The target was the LtfC/p132/Gp6 beta-sandwich domain-containing protein.

Target sequence (residues carry no prefix): MTSPLIGGYDPDLRITLSVRQDFILLLRLKADDDGTAPNIHDIFPAGTTIDLRFYPDMAAVRAGTEIDGTAIQPTITDDGVFIRIESPIADKIPAKAEARLTVTYPSSYPNGDNLPWAKCRVARDD

Starting antibody Fv (H: for heavy and L: for light, each chain numbered sequentially): VH: EVQLQESGAELVRPGTSVKMSCKAAGYFSKYYSMGWVKQRPGHGLEWIGDIIPAIDYTNYNEKFKGKATLTADTSSSTAYMQLSSLTSEDSALYYCARESSEYDGGFGYWGQGTLVTVSA VL: DIVMTQSPASLSASVGETVTITCRASENIDNELTWYQQKQGKSPQLLVYNAKNLAEGVPSRFSGSGSGTQFSLKINSLQPEDFGSYYCQHDWGSPLTFGTGTKLEIK

In silico complex, binder last:
Amino acid sequence: MTSPLIGGYDPDLRITLSVRQDFILLLRLKADDDGTAPNIHDIFPAGTTIDLRFYPDMAAVRAGTEIDGTAIQPTITDDGVFIRIESPIADKIPAKAEARLTVTYPSSYPNGDNLPWAKCRVARDD
Amino acid sequence: EVQLQESGAELVRPGTSVKMSCKAAGYFSKYYSMGWVKQRPGHGLEWIGDIIPAIDYTNYNEKFKGKATLTADTSSSTAYMQLSSLTSEDSALYYCARESSEYDGGFGYWGQGTLVTVSA
Amino acid sequence: DIVMTQSPASLSASVGETVTITCRASENIDNELTWYQQKQGKSPQLLVYNAKNLAEGVPSRFSGSGSGTQFSLKINSLQPEDFGSYYCQHDWGSPLTFGTGTKLEIK
């Protein structure tokens, strides 16, 4: 699975869900080659949004047909990108669902610059 | 370990319908896909479709849309397939199969098959 | 639809021989290929997932290889319990399709 590097960062997106449990993940930026961690707001300027979408299979990914009621907008924090999937939403996401994490940068274009960042296939341990 | 028990053989007439069942014993997760596969002598294996019981999501092979209807009852851990407007081409062994929980692909658990014979 | 073509359709071999069965996909499926063994009168059993990984309990004389459109299943030093039919299957997209099958018979 290949993801584009954003801010020199190739996130290890892994999502494992269980019934009636919240899922929490903080994606952190890696330090530069000289050991200096970049400021996350330099990577994700004001107006940047991140979206996490779930699809039941690859055919649905190609058709753009998300699982109803499962879209998540992660929060950009000083510590990284914070993903929280509350249990009622997590309970709608099946095993092997295709997860897609995308970044939309503000730009002069009407819809902003939308870039894929990470993907995974959801696991369940229930 | 998931063990799948399918319903018994069916001898039916053309133009009728049949509904078969696939009951999971042992650990069952409604979040995993349950598939159905047709096997005829000399024709190999044909995927009919699958269902994700937790969200009642079905995905059909276009060849079987209108022929097969997949449903599930999560409270009884049972998946169902109904075949309608039966013809001799529908005479086959039908497997239910659940996707692997341990592996990233494939059907890891299979029922014993339901033999359907369509005869005038 | 992605067509999965297996070769050979049937094969006769003796115990102790090494055989190779091939599976060709009509378009790129990366490594999303599964091999099954089906013994006479039994349900299919998963042997190999993601083209190359042996399922638990499968003897090491089985090996899977390939990616993209060309895949192989190799069985070293055949044993009596290895005779039966072999199917490949992709789950790259919808519909899922199985290969045409290879029947491995004792010579």

All structures and outcomes below were computed, and none was tested by experiment.

The first variant changed L:glycine 93 to aspartate, and predicted binding was improved. The starting design could not be placed reliably on the target, whereas the new carboxylate in CDR-L3 formed a salt bridge with Arg62, on a target helix. That charge pair probably helped anchor the antibody. This variant became the parent.

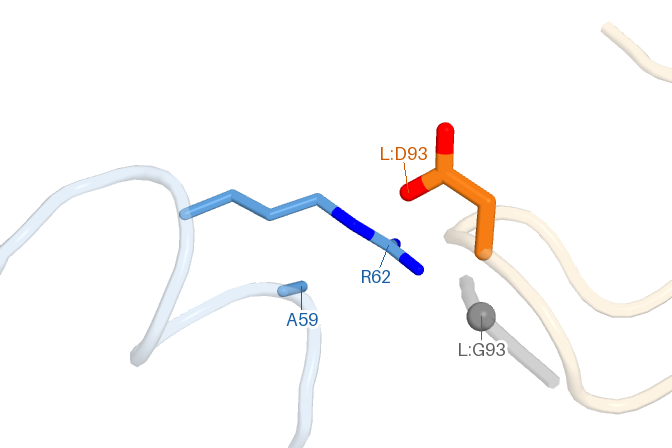
L:Glycine 93 to aspartate near target Ala59 and Arg62, with the old side chain gray, the new one orange and target residues blue. Each close-up shows one of several predicted models, with close polar atoms joined by dashes; the text counts only contacts that most of the models share.

Mutating H:serine 29 to threonine and H:isoleucine 52 to glycine made the antibody far less likely to bind, by the model. In the parent, H:Ser29 in CDR-H1 grazed Asp126 and H:Ile52 in CDR-H2 rested on Pro94. The variant had no dependable pose. Glycine may have loosened CDR-H2, or the branched threonine may have disturbed CDR-H1. The parent was kept.

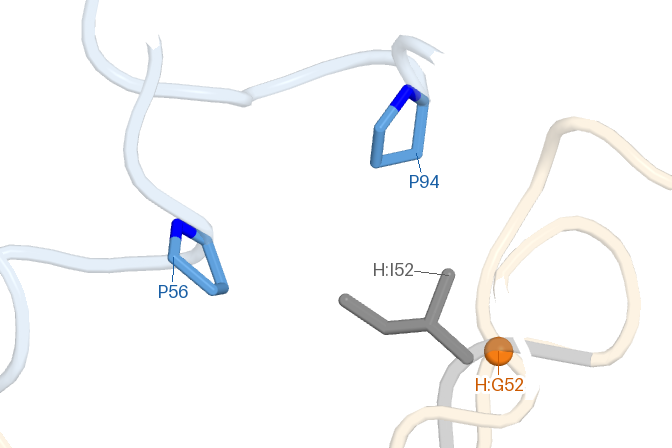
H:Isoleucine 52 to glycine, with target Pro56 and Pro94.

H:Glycine 105 to serine, together with L:tryptophan 92 to phenylalanine, ranked higher. Position H:105 in CDR-H3 only brushed Lys96 with either residue, and L:Phe92 gave up the backbone hydrogen bond that the tryptophan had made to Arg62. Elsewhere, H:Asp104 gained a backbone hydrogen bond to Lys96, while H:Ile55 lost its packing on Lys92. These exchanges did not clearly explain the gain. Both mutations were carried forward.

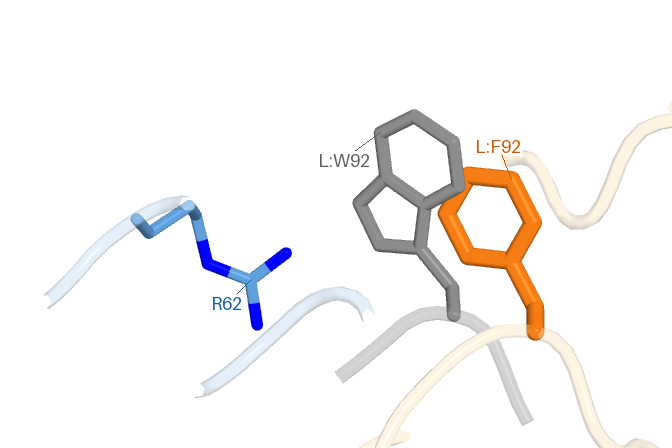
L:Tryptophan 92 to phenylalanine, with target Arg62.

The next variant combined H:isoleucine 55 to aspartate with L:aspartate 93 to glutamate, and it came out far behind in the prediction. H:Ile55 in CDR-H2 had packed against Ile67 and Pro94, and L:Asp93 had paired with Arg62, but now the model could not settle on a pose. A carboxylate is a poor partner for nonpolar side chains, and the longer glutamate may have misplaced the light-chain charge. Both mutations were dropped.

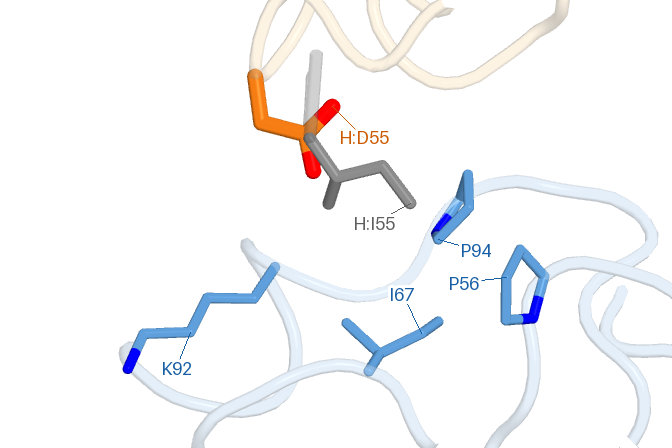
H:Isoleucine 55 to aspartate, with target Pro56, Ile67, Lys92 and Pro94.

On its own, H:isoleucine 55 to tryptophan was predicted to destabilize the complex severely. The isoleucine's fit against Ile67 and Pro94 gave way to an uncertain placement of the whole antibody. Hydrophobicity alone thus seemed insufficient here, and the indole was probably too large for the space. The isoleucine stayed.

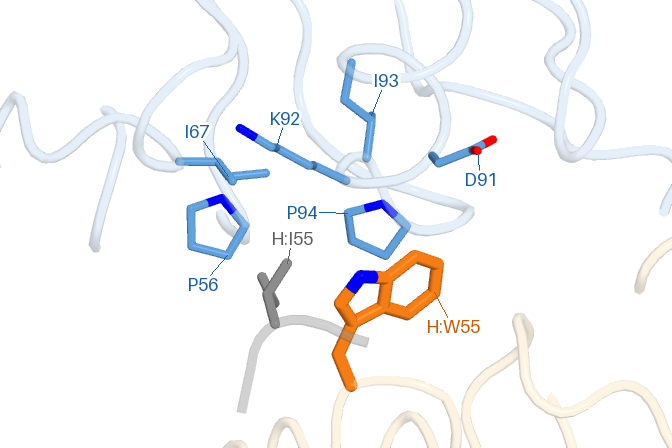
H:Isoleucine 55 to tryptophan, with target Pro56, Ile67 and Asp91 through Pro94.

With H:tyrosine 31 to isoleucine and H:serine 100 to glutamate, predicted binding was sharply reduced. H:Tyr31 in CDR-H1 had packed on Asp91, Pro94 and Arg124, hydrogen-bonded to the Asp91 backbone and paired main chain to main chain with Ala95. Isoleucine lay against Lys92, Ile93, Pro94 and Arg124 without those hydrogen bonds. In CDR-H3, both position H:100 and H:Tyr103 lost backbone hydrogen bonds to Lys96. New polar contacts from H:Tyr32 to Asp126 and L:Asp91 to Arg121 apparently could not compensate, and the variant was discarded.

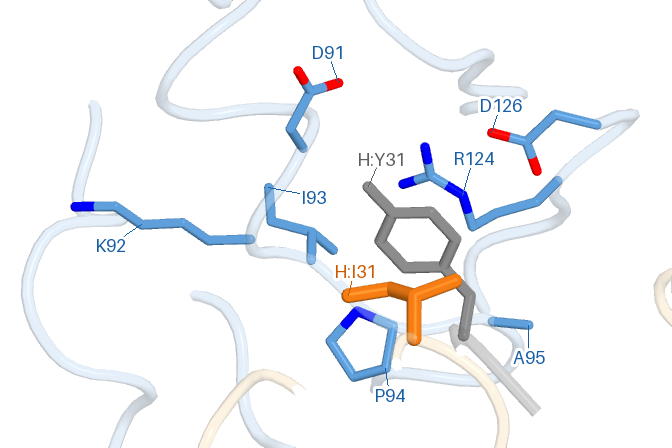
H:Tyrosine 31 to isoleucine, with target Asp91 through Ala95, Arg124 and Asp126.

H:Asparagine 59 to tyrosine ranked far lower than the parent. The asparagine, in CDR-H2, had hydrogen-bonded to Asp57 on a target loop, and with tyrosine no reliable complex emerged. A short amide may have suited a gap that a long aromatic side chain could not fit. The parent was unchanged.

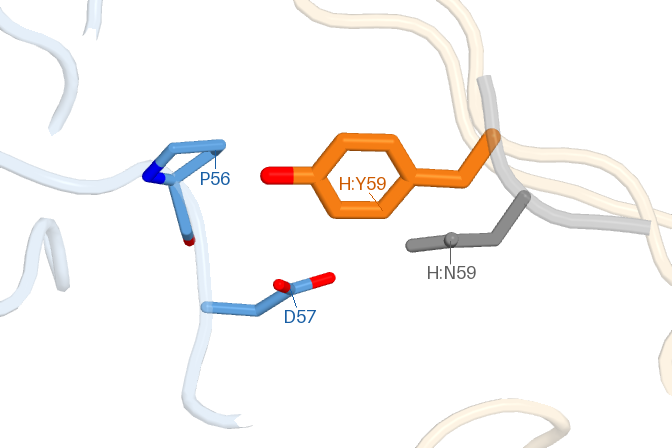
H:Asparagine 59 to tyrosine, with target Pro56 and Asp57.

A variant carrying H:tyrosine 27 to lysine and L:leucine 96 to tyrosine was more likely to bind, by the model. H:Tyr27 in CDR-H1 had packed on Asp126 and hydrogen-bonded to its backbone, whereas lysine made no lasting contact. L:Tyr96 in CDR-L3 just reached Asp57, where leucine had held no contact. Meanwhile L:Asp91 gained a salt bridge and a backbone hydrogen bond with Arg121, and H:Glu99 stopped packing on Lys96. The benefit may have been indirect, although the Arg121 contacts had also appeared in a discarded variant. This became the parent.

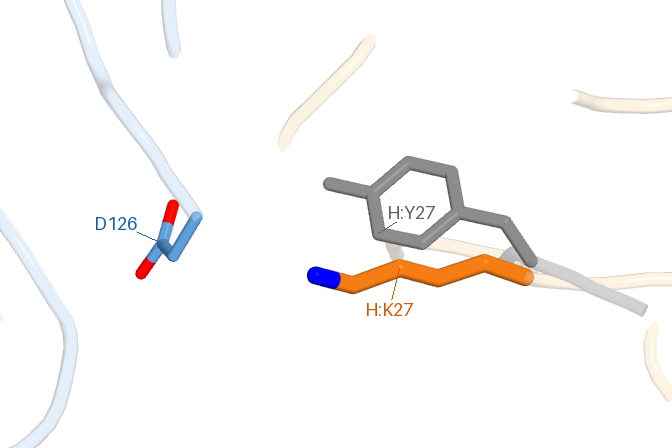
H:Tyrosine 27 to lysine, with target Asp126.

Changing H:tyrosine 57 to aspartate and H:aspartate 104 to tyrosine was predicted to destabilize the complex greatly. H:Tyr57 in CDR-H2 had lain against Pro56 and Asp57 and hydrogen-bonded to the latter, while H:Asp104 had made a backbone hydrogen bond to Lys96. The variant could not be positioned with confidence. Exchanging a ring for a negative charge beside Asp57 was a plausible cause, but the added bulk in CDR-H3 could also have contributed. Neither mutation was kept.

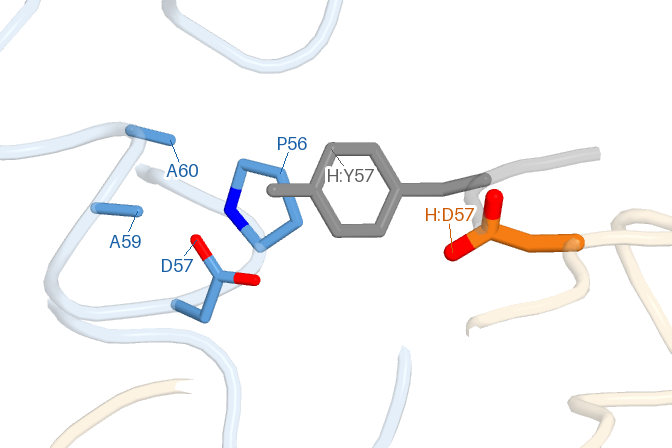
H:Tyrosine 57 to aspartate, with target Pro56, Asp57, Ala59 and Ala60.

For H:tyrosine 103 to proline with H:serine 105 to glycine, predicted binding was essentially unchanged. Both original residues had only skimmed Lys96. The proline packed on Ala123, the glycine made a backbone hydrogen bond to Lys96, and H:Glu99 and H:Glu102 also gained contacts with that lysine. More contacts did not mean a better prediction, so the parent stood.

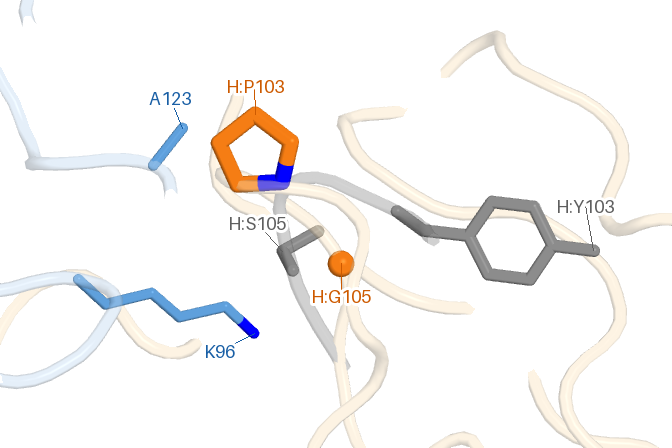
H:Tyrosine 103 to proline and H:serine 105 to glycine, with target Lys96 and Ala123 and the old binder laid onto the new pose.

H:Isoleucine 52 to serine, paired with H:serine 105 to glycine, came out ahead in the prediction. Serine only grazed Pro94, where isoleucine had packed, and H:Gly105 again hydrogen-bonded to Lys96 through its backbone. H:Tyr32 gained packing on Arg124 and Asp126 and a hydrogen bond to the Asp126 backbone. In exchange, H:Tyr31 left Pro94, and Lys96 lost its salt bridge with H:Glu99 and its hydrogen bond with H:Ser100. Bulk at H:52 was evidently dispensable, and a smaller residue may have let the heavy chain settle differently, though neither mutation was tried alone. Both entered the parent.

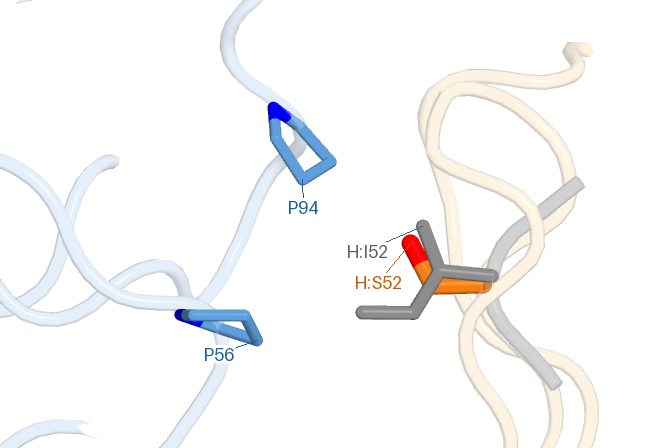
H:Isoleucine 52 to serine, with target Pro56 and Pro94.

Predicted binding was reduced by H:tyrosine 31 to leucine with H:isoleucine 55 to threonine. Leucine kept the main-chain bond to Ala95 and packed on Pro94 and Arg124, but lost the tyrosine's contacts with Val19 and Asp91. Threonine merely brushed Lys92 and Pro94, where isoleucine had nestled against Pro56, Ile67 and Pro94. H:Tyr32 gained a hydrogen bond to Asp126, and H:Ser101 slipped off Ala123. Both replacements probably filled their sites less well, and the variant was set aside.

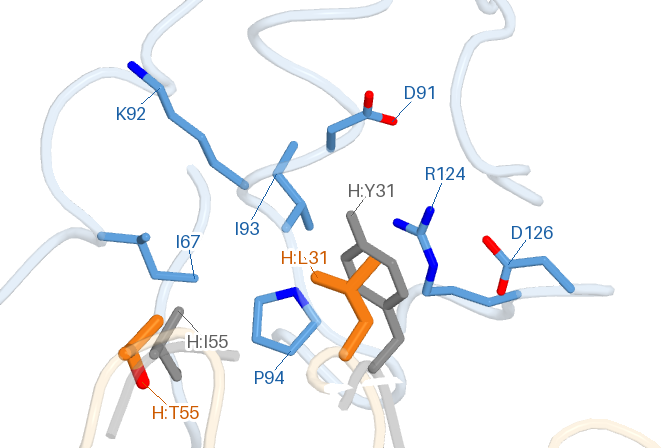
H:Tyrosine 31 to leucine and H:isoleucine 55 to threonine, with target Ile67, Asp91 through Pro94, Arg124 and Asp126.

The single mutation H:tyrosine 31 to phenylalanine ranked lower. The ring still packed on Val19, Asp91 and Arg124, now also on Pro94, and the Ala95 bond survived, but the hydrogen bond to the Asp91 backbone was gone. H:Tyr32 and H:Ser101 also lost their hydrogen bonds to the backbones of Asp126 and Arg124, respectively, and H:Ser101 left Ala123, although H:Glu99 regained its salt bridge with Lys96. Since only the hydroxyl had been removed, it appeared to help hold this whole region in register. The tyrosine was retained.

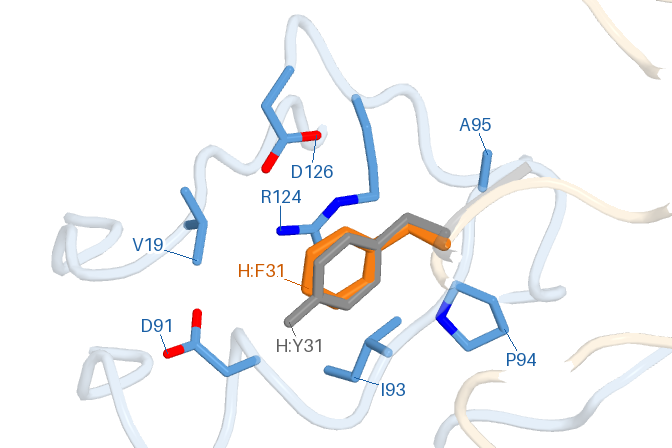
H:Tyrosine 31 to phenylalanine, with target Val19, Asp91, Ile93 through Ala95, Arg124 and Asp126.

H:Tyrosine 103 to proline with L:alanine 55 to glutamate ranked about level with the parent. Proline packed on Arg121 and Ala123, where the tyrosine had no persistent contact, and position L:55 in CDR-L2 did not engage the target with either residue. H:Tyr32 lost its packing on Arg124 and its hold on Asp126, perhaps cancelling any gain. The mutations were not adopted.

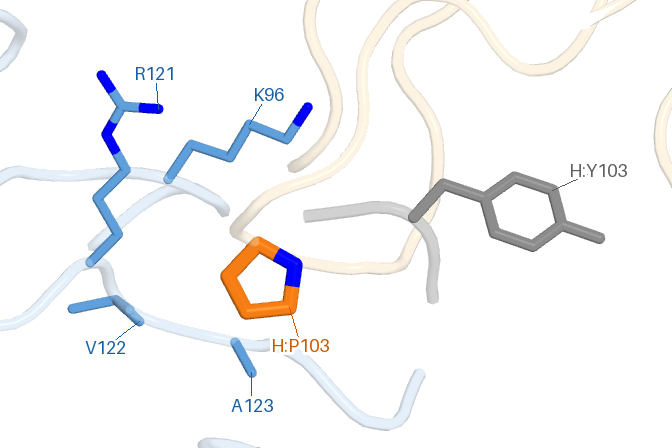
H:Tyrosine 103 to proline, with target Lys96 and Arg121 through Ala123 and the old binder laid onto the new pose.

With H:tyrosine 32 to glutamine and H:serine 101 to leucine, the antibody was less likely to bind, by the model. H:Tyr32 had packed on Ala95, Arg124 and Asp126 and hydrogen-bonded to the backbones of the latter two, but glutamine held none of this. Leucine lay along Arg124 through Asp126, giving up the serine's packing on Ala123 and its hydrogen bond to the Arg124 backbone. H:Gly105 and L:Asp91 also lost contacts with Lys96, while H:Ser29 gained a hydrogen bond to the Asp126 backbone. Nonpolar contact seemed a poor substitute for the lost bonds, and the parent remained.

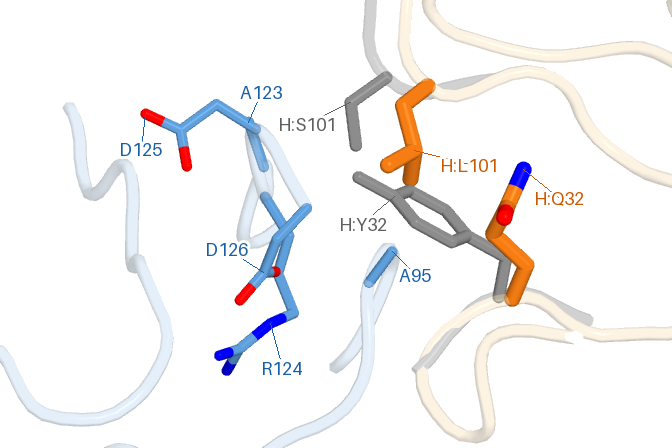
H:Serine 101 to leucine and H:tyrosine 32 to glutamine, with target Ala95 and Ala123 through Asp126.

The best design was that parent, which ranked far higher than the start and had a confidently predicted interface. It carried H:Lys27, H:Ser52, L:Phe92, L:Asp93 and L:Tyr96, with H:105 back at glycine.

Final sequence: VH: EVQLQESGAELVRPGTSVKMSCKAAGKFSKYYSMGWVKQRPGHGLEWIGDISPAIDYTNYNEKFKGKATLTADTSSSTAYMQLSSLTSEDSALYYCARESSEYDGGFGYWGQGTLVTVSA VL: DIVMTQSPASLSASVGETVTITCRASENIDNELTWYQQKQGKSPQLLVYNAKNLAEGVPSRFSGSGSGTQFSLKINSLQPEDFGSYYCQHDFDSPYTFGTGTKLEIK

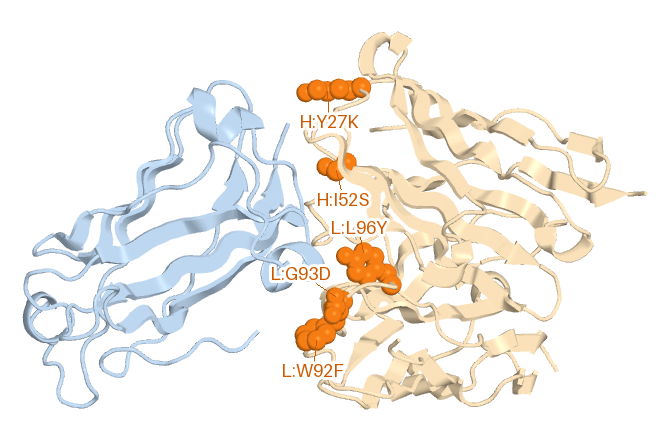
The whole final complex, with the target pale blue, the binder pale orange and side chains that differ from the start as orange spheres.

The predictions favored a heavy chain that combined packing with hydrogen bonds to the target's backbone. H:31 preferred tyrosine, with its ring against Val19, Asp91 and Arg124 and its hydroxyl available to Asp91. H:Tyr32 and the small, polar H:Ser101 held the stretch from Ala123 to Asp126, and the backbone of H:Gly105 met Lys96. In CDR-H2, the model favored a medium-sized aliphatic residue at H:55 against Pro56, Ile67 and Pro94, with tyrosine at H:57 and asparagine at H:59 near Asp57. On the light chain it favored acidic side chains facing the target's basic ones: L:Asp93 at Arg62, L:Asp91 at Lys96 and Arg121, and L:Glu32 at Arg121.

The clearest changes to avoid, each predicted to be harmful alone, were removing the H:31 hydroxyl and putting large aromatics at H:55 or H:59. Paired mutations also cautioned against polar or charged residues at H:55, an acid at H:57, glycine at H:52, a longer acid at L:93, and replacing H:Tyr32 and H:Ser101.